# Design review: a minibinder against a Phycisphaerales HPt domain protein

The target was an HPt domain-containing protein from a Phycisphaerales bacterium, possibly a single domain of it: MGPRPSERDPMTDPKGPAGPIRSEMSSDADMLEIIQMFVDEMPERVAALEDAWRVHDTEALTRVAHQLKGASPGYGYSSVGDAAAILERSLKSADQDLSSVQAQFDHLIDLCSRVVV

The starting design was a minibinder of 94 residues: SEKRAIKREIVRLLGKGFDNLPEQTKEDTALLMAVRKFIMTADLSEELLQEILDGLRGGPDNAEEVARIILEQMKIDDPKLIEILRRIIEGIFN

This is the structural model for those sequences.
Amino acid sequence: MGPRPSERDPMTDPKGPAGPIRSEMSSDADMLEIIQMFVDEMPERVAALEDAWRVHDTEALTRVAHQLKGASPGYGYSSVGDAAAILERSLKSADQDLSSVQAQFDHLIDLCSRVVV
Amino acid sequence: SEKRAIKREIVRLLGKGFDNLPEQTKEDTALLMAVRKFIMTADLSEELLQEILDGLRGGPDNAEEVARIILEQMKIDDPKLIEILRRIIEGIFN
């Protein structure tokens, strides 16, 4: 996946680096190892999304978005879950035109790339 | 420790099964999280943990039996919850 269009427009208001997204459940010591396992699996999920996008596999994109929608809130990543739900809904209505969901895909990838325990 | 490694693998496999569900309700998520937390925090024997792990690796035919073993340790006999965990365990093999 290439760089975001916003990186190609230096004349606009520059954004600072986005910060890490910490789990909403990070204060629950009993959950920390489970949350860490979820975070450790996230690069594989991102790779699956990116691979599906590259080959225009709408079904695979929908499946991974569905999985992230279902799993992420339970580990304390409600923003990832919300972004995944939006992408999933958009894909079901995209009529095989992935360009119409580019912003939703990019947003989900960004959030997934920034999760930390 | 060897127990921790077994617990982590059980938790990983249950997560895989959950990921493969065609639908994931809030109740499905809540049960998954309760079970995973129980596995990581409960004082279960290594022998029982290994039995659970072997069951999770043994194919979908014994999914209900494995679900019942886990939920019995949690003092849960609710048929609805057994069915949810059975589906999750079956999902490991999709």

## The site

The site was mostly helical. On one side, the target's hydrophobic Met31, Ile34 and Met37 lay among its acidic Asp28, Asp30 and Glu33. On the other, the target's small Gly70, Ala71 and Gly74 formed a shallow surface near its His66, Gln67, Tyr75 and Arg45. The binder covered both with its first two helices and the loop between them.

All structures were computed, and every change in binding below comes from how a prediction model rated the interface, with nothing measured. Residues belong to the binder unless marked as the target's.

## The connecting loop

The first candidate had histidine in place of Pro22, whose backbone hydrogen-bonded to target His66, and isoleucine in place of Leu81, a helix 5 residue with no lasting target contact. It ranked higher than the start and became the working design, carrying both mutations forward. His22 kept the same backbone bond and Ile81 stayed off the interface, so the contacts did not explain the gain.

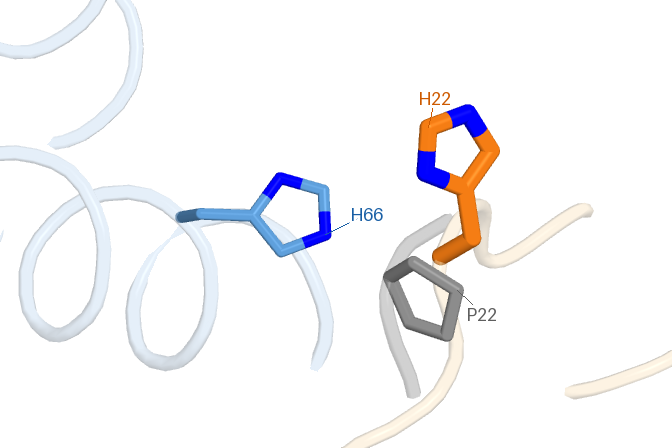
Histidine (orange, the new side chain) in place of Pro22 (gray, the old one), beside target His66 (blue). These views use one predicted model apiece and draw its polar contacts as dashes; the text follows the consensus of the predictions, so the two can differ.

## Helices 1 and 2 across the site

The next candidate carried tyrosine in place of Arg4, which formed a salt bridge from helix 1 to target Glu33, and isoleucine in place of Thr29, which grazed target Gly70 and Gly74 from helix 2. The modelled interface deteriorated. Tyr4 hydrogen-bonded to target Glu33 and Ile29 rested on target Gly74, but Arg8 lost its contact with target Met37, and Leu21 its backbone bond to target His66. A neutral hydrogen bond may have been a poor substitute for a charge pair.

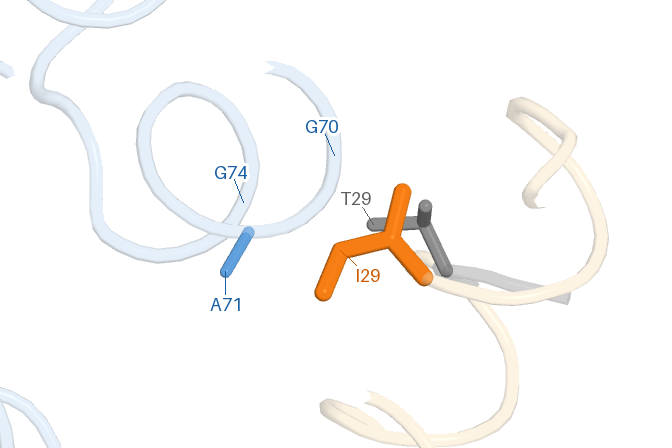
Isoleucine in place of Thr29, with target Gly70, Ala71 and Gly74.

In helix 1, Arg8 paired with target Glu33 and lay against target Met37, while Phe18 covered target Gly70 and Ala71. Phenylalanine in place of Arg8, with tyrosine in place of Phe18, was computed to be strongly unfavorable. Tyr18 added a hydrogen bond to the backbone of target Gly70, but Phe8 merely leaned on target Glu33, which Met40 no longer touched. The missing salt bridge was a plausible cause.

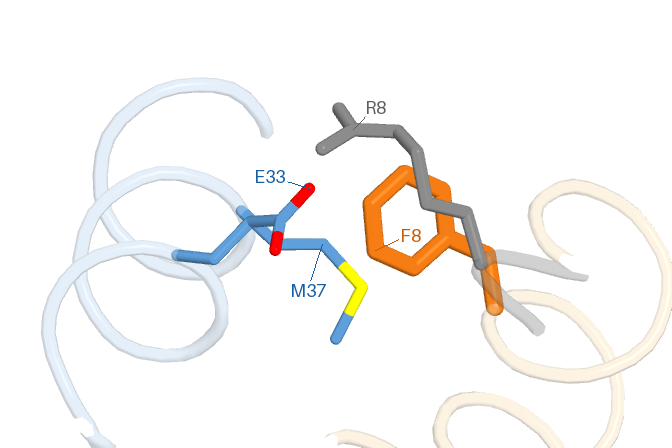
Phenylalanine in place of Arg8, with target Glu33 and Met37.

Isoleucine in place of Arg4, the other partner of target Glu33, came with leucine in place of Val11, a helix 1 residue against target Met37. This candidate ranked far lower. Leu11 kept that contact, but Ile4 had no steady partner, and Leu21 lost its bond to target His66. Removing a positive charge beside an acid probably contributed.

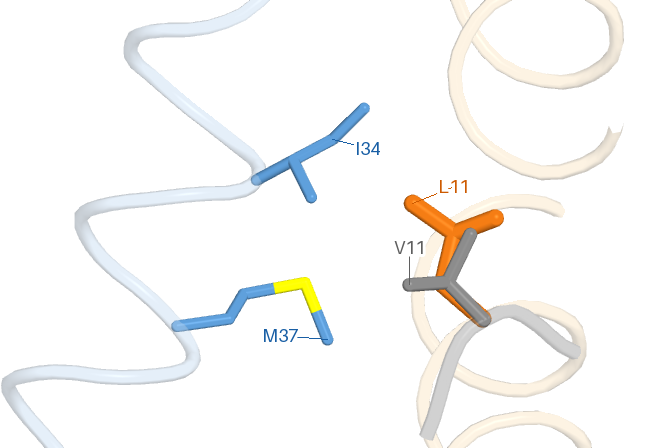
Leucine in place of Val11, with target Ile34 and Met37.

Another candidate put lysine in place of Arg12, which skimmed target Met37 and Glu41 from helix 1, and phenylalanine in place of Met40, which sat on target Glu33 and Ile34 from helix 2. The modelled interface was essentially unchanged, and neither mutation was kept. Lys12 remained peripheral, while Phe40 retained the old contacts and also reached target Met37. There seemed to be room for a ring, without evident benefit.

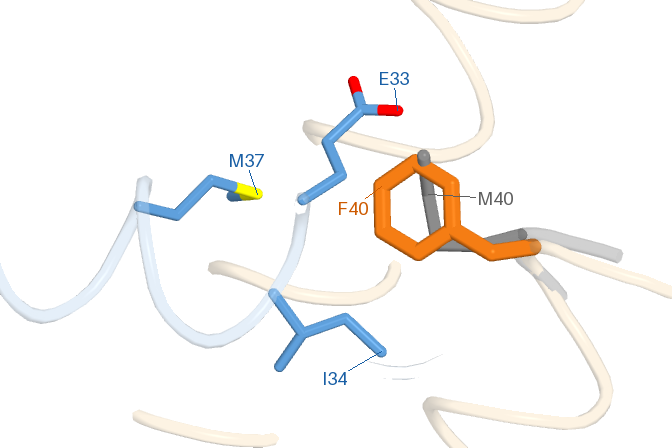
Phenylalanine in place of Met40, with target Glu33, Ile34 and Met37.

## The end of helix 1

Asp19 formed a salt bridge with target Arg45 and touched target Gln67. Phenylalanine in place of Asp19 was combined with methionine in place of Arg8, the residue spanning target Glu33 and Met37. The pair was predicted to destabilize the complex greatly. Phe19 lay against both former partners and Met8 against target Met37, but both salt bridges were gone. New contacts elsewhere, including a bridge from Lys37 to target Asp30, apparently could not compensate.

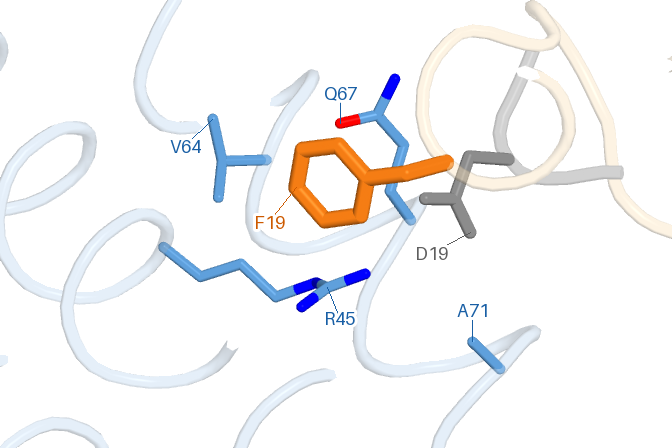
Phenylalanine in place of Asp19, with target Arg45, Val64, Gln67 and Ala71.

Tryptophan in place of Phe18, over target Gly70 and Ala71, was tried with lysine in place of Leu21, the loop residue bonded to target His66. The result was inferior by the score. Those contacts survived, and Trp18 added a hydrogen bond to the backbone of target Gly70, leaving the decline without an obvious explanation.

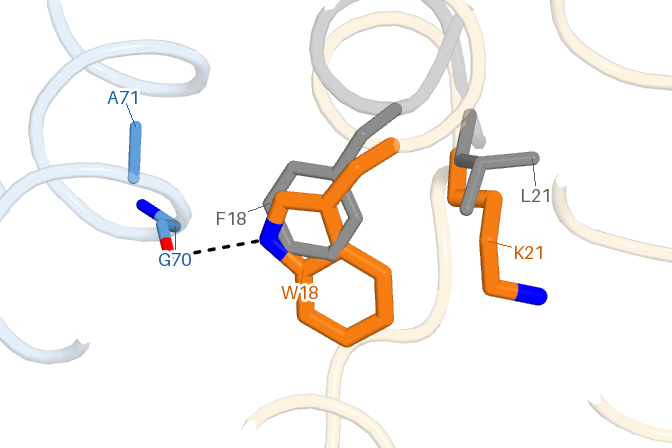
Tryptophan in place of Phe18 and lysine in place of Leu21, with target Gly70 and Ala71.

## The charged edges

One candidate had lysine in place of Arg4, opposite target Glu33, and isoleucine in place of Lys37, which bridged from helix 2 to target Asp28 and lay along target Asp30 and Met31. The modelled interface deteriorated sharply. Lys4 preserved its salt bridge, whereas Ile37 touched only target Met31 and Ile34. That suggested the lost charge at position 37 mattered more, though neither mutation was tested alone.

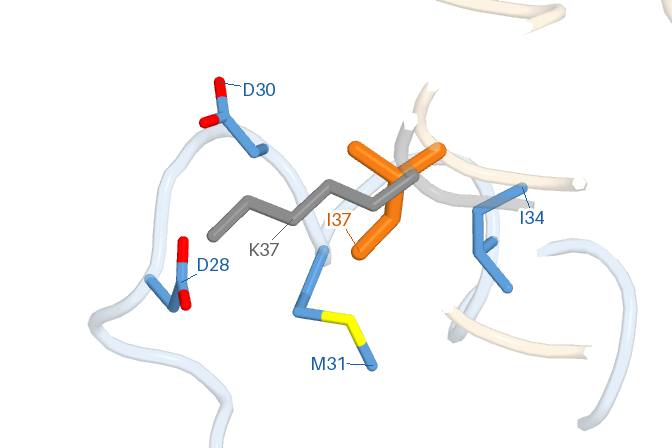
Isoleucine in place of Lys37, with target Asp28, Asp30, Met31 and Ile34.

Isoleucine in place of Asp19 and glycine in place of Lys37 changed the respective partners of target Arg45 and Asp28. The candidate ranked far lower, and the binder could not be placed reliably. Losing salt bridges on both sides of the site may have left it poorly anchored, and glycine can also loosen a helix.

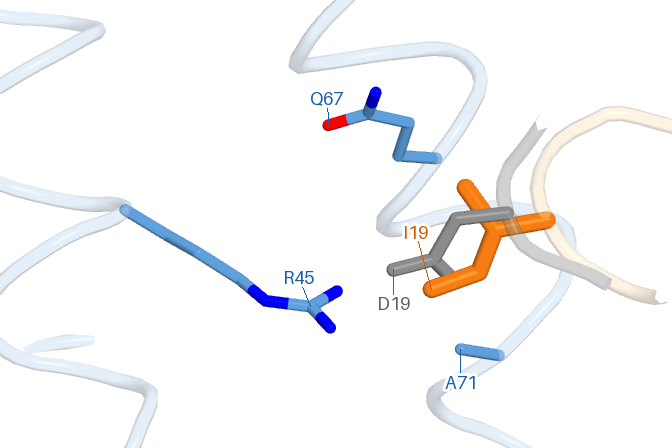
Isoleucine in place of Asp19, with target Arg45, Gln67 and Ala71.

Methionine in place of Arg8, beside target Glu33 and Met37, returned alongside tyrosine in place of Leu21, whose backbone held target His66. This combination was computed to be highly unfavorable. Met8 touched both old partners without a salt bridge, Tyr21 only brushed target His66, and Met33 in helix 2 came away from target Tyr75. Nonpolar contact at position 8 seemed unable to stand in for charge, although the loop was disturbed too.

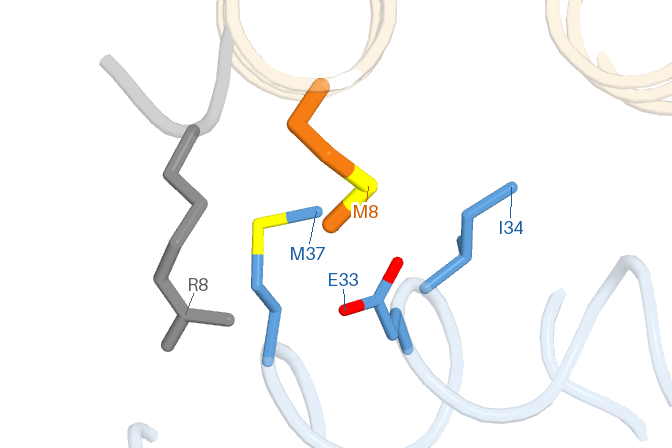
Methionine in place of Arg8, with target Glu33, Ile34 and Met37.

Next came leucine in place of Arg4 and glutamate in place of Leu21, at the contacts with target Glu33 and His66 respectively. The candidate was markedly inferior by the score. Glu21 kept the backbone bond while Leu4 scarcely reached target Glu33, making the broken salt bridge the likelier cause.

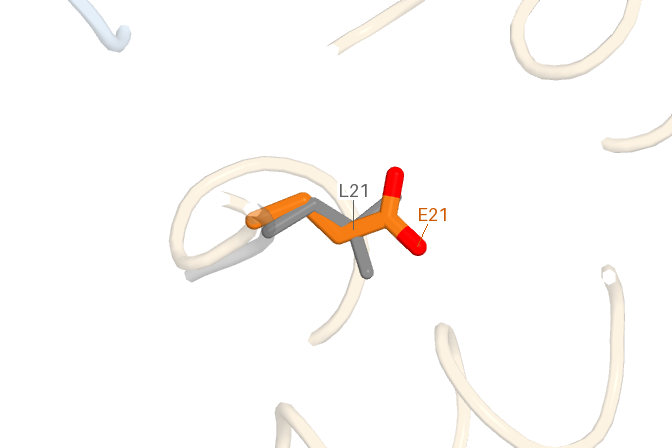
Glutamate in place of Leu21, with no target residue near enough to be drawn.

Arginine in place of Asp19, the partner of target Arg45, was paired with lysine in place of Gln24, a loop residue resting on target Gly70. These mutations were predicted to destabilize the complex severely, and no dependable binding arrangement emerged. Repulsion between Arg19 and target Arg45 was a reasonable inference.

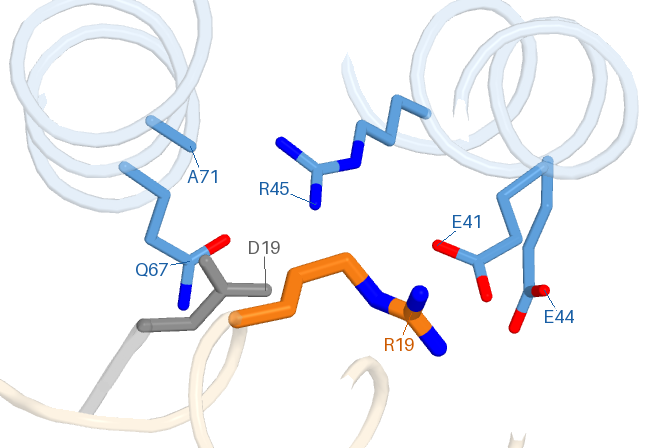
Arginine in place of Asp19, with target Glu41, Glu44, Arg45 and Gln67.

With leucine in place of Arg8 and glycine in place of Asp19, another candidate altered the residues bridging to target Glu33 and Arg45. It ranked much lower. Leu8 still touched target Glu33, Gly19 hardly met target His66 and Gln67, and Met33 lost target Tyr75. The absence of both charge pairs again offered the simplest explanation.

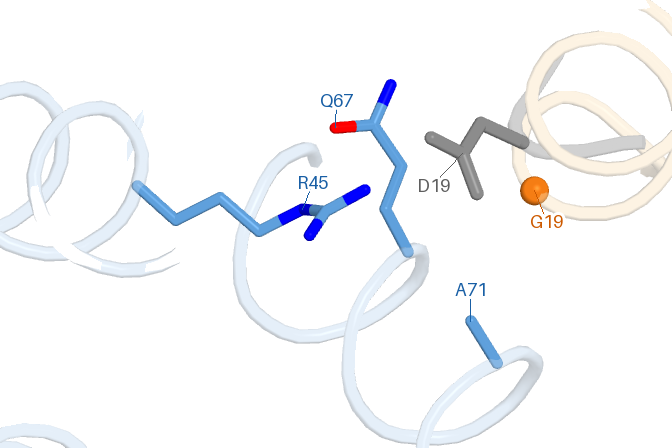
Glycine in place of Asp19, with target Arg45, Gln67 and Ala71.

## The shallow surface and the acidic helix

Glutamate went in place of both Arg8, which engaged target Glu33 and Met37, and Gln24, which lay on target Gly70. A large deterioration of the modelled interface followed. Glu24 gained hydrogen bonds to target His66 and the backbone of target Gly70, but Glu8 kept only a faint contact with target Met37. An acid facing target Glu33 probably cost more than those bonds returned.

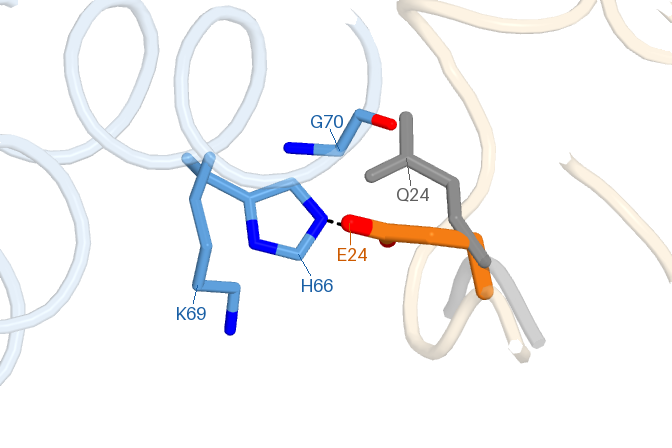
Glutamate in place of Gln24, with target His66, Lys69 and Gly70.

Isoleucine in place of Phe18, the ring over target Gly70 and Ala71, accompanied valine in place of Thr29, at the fringe of target Gly70 and Gly74. By the score, this candidate was far inferior. Val29 settled on target Gly70, but Ile18 made no lasting contact. A shorter, branched side chain probably could not reach a surface of such small residues.

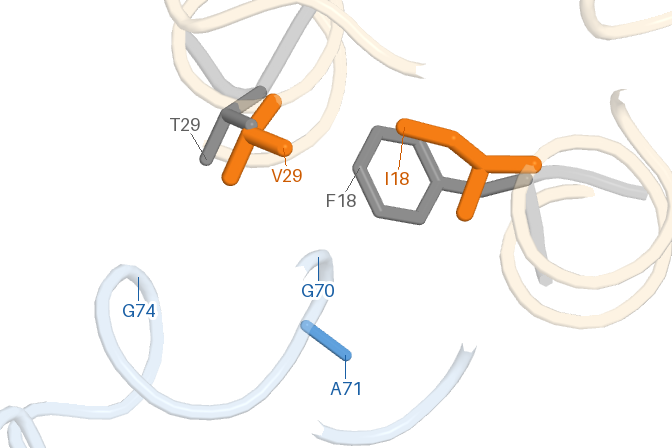
Valine in place of Thr29 and isoleucine in place of Phe18, with target Gly70, Ala71 and Gly74.

Leucine in place of Arg4 and phenylalanine in place of Arg8 replaced both salt-bridge partners of target Glu33. The change was computed to be very unfavorable and gave no trustworthy placement of the binder. The target's acid may have been left facing hydrophobic groups with no countercharge.

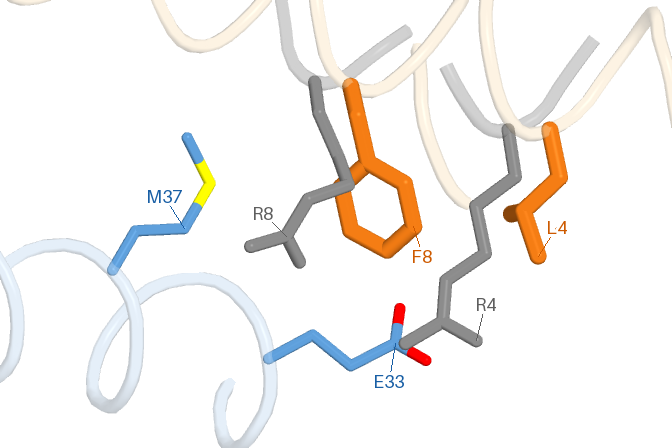
Phenylalanine in place of Arg8 and leucine in place of Arg4, with target Glu33 and Met37.

## The middle of helix 2 and the loop

In helix 2, Arg36 lay against target Ile34 and Tyr75 and hydrogen-bonded to the latter. Glutamine in place of Arg36 came with proline in place of His22, restoring the original residue at the backbone bond to target His66. The modelled interface improved greatly, and this candidate became the working design. Both positions kept their contacts, and Val11 additionally reached target Ile34. A shorter, neutral side chain may have supplied the hydrogen bond without holding a charge against a hydrophobic patch, while proline may have stiffened the loop. Neither contribution was isolated.

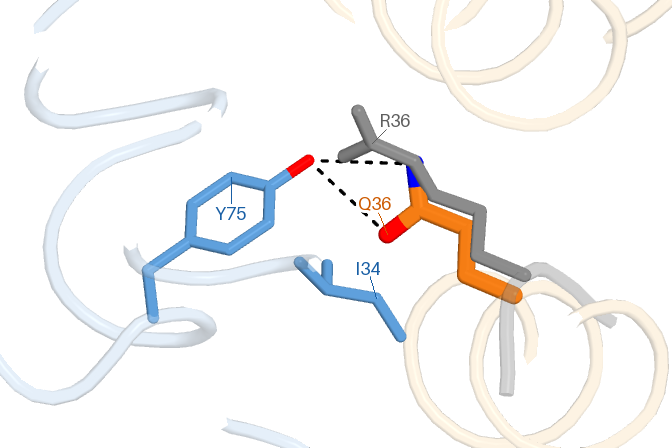
Glutamine in place of Arg36, with target Ile34 and Tyr75.

## The whole interface

That candidate was the best overall and ranked far higher than the start, differing from it only by glutamine in place of Arg36 and isoleucine in place of Leu81.

Its sequence was: SEKRAIKREIVRLLGKGFDNLPEQTKEDTALLMAVQKFIMTADLSEELLQEILDGLRGGPDNAEEVARIILEQMKIDDPKIIEILRRIIEGIFN

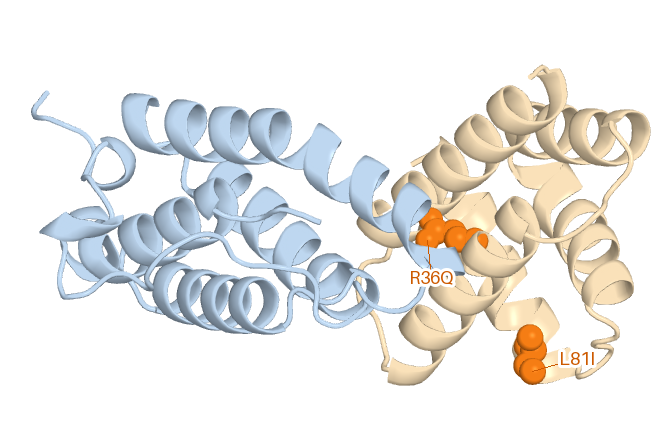
The final complex, with the target pale blue, the binder pale orange and the changed side chains, Gln36 and Ile81, as orange spheres.

The predictions favored matched charges around a hydrophobic center: Arg4 and Arg8 facing target Glu33, Lys37 facing target Asp28, and Asp19 facing target Arg45. Every candidate that removed or reversed one of these charges ranked lower, although all mutations came in pairs.

In the center, the favored design laid Phe18 on target Gly70 and Ala71, and set Val11, Met33 and Met40 against the surface formed by target Ile34, Met37 and Tyr75. It had neutral, polar Gln36 bonded to target Tyr75, and held target His66 through Gln24 and the backbones of Leu21 and Pro22. Lysine at position 12 and phenylalanine at position 40 were tolerated together.

The predictions argued against trading salt bridges for hydrophobic contact or placing like charges opposite target Glu33 or Arg45. Candidates with tyrosine, tryptophan or isoleucine in place of Phe18 were also disfavored, and added hydrogen bonds alone were no sign of better predicted binding.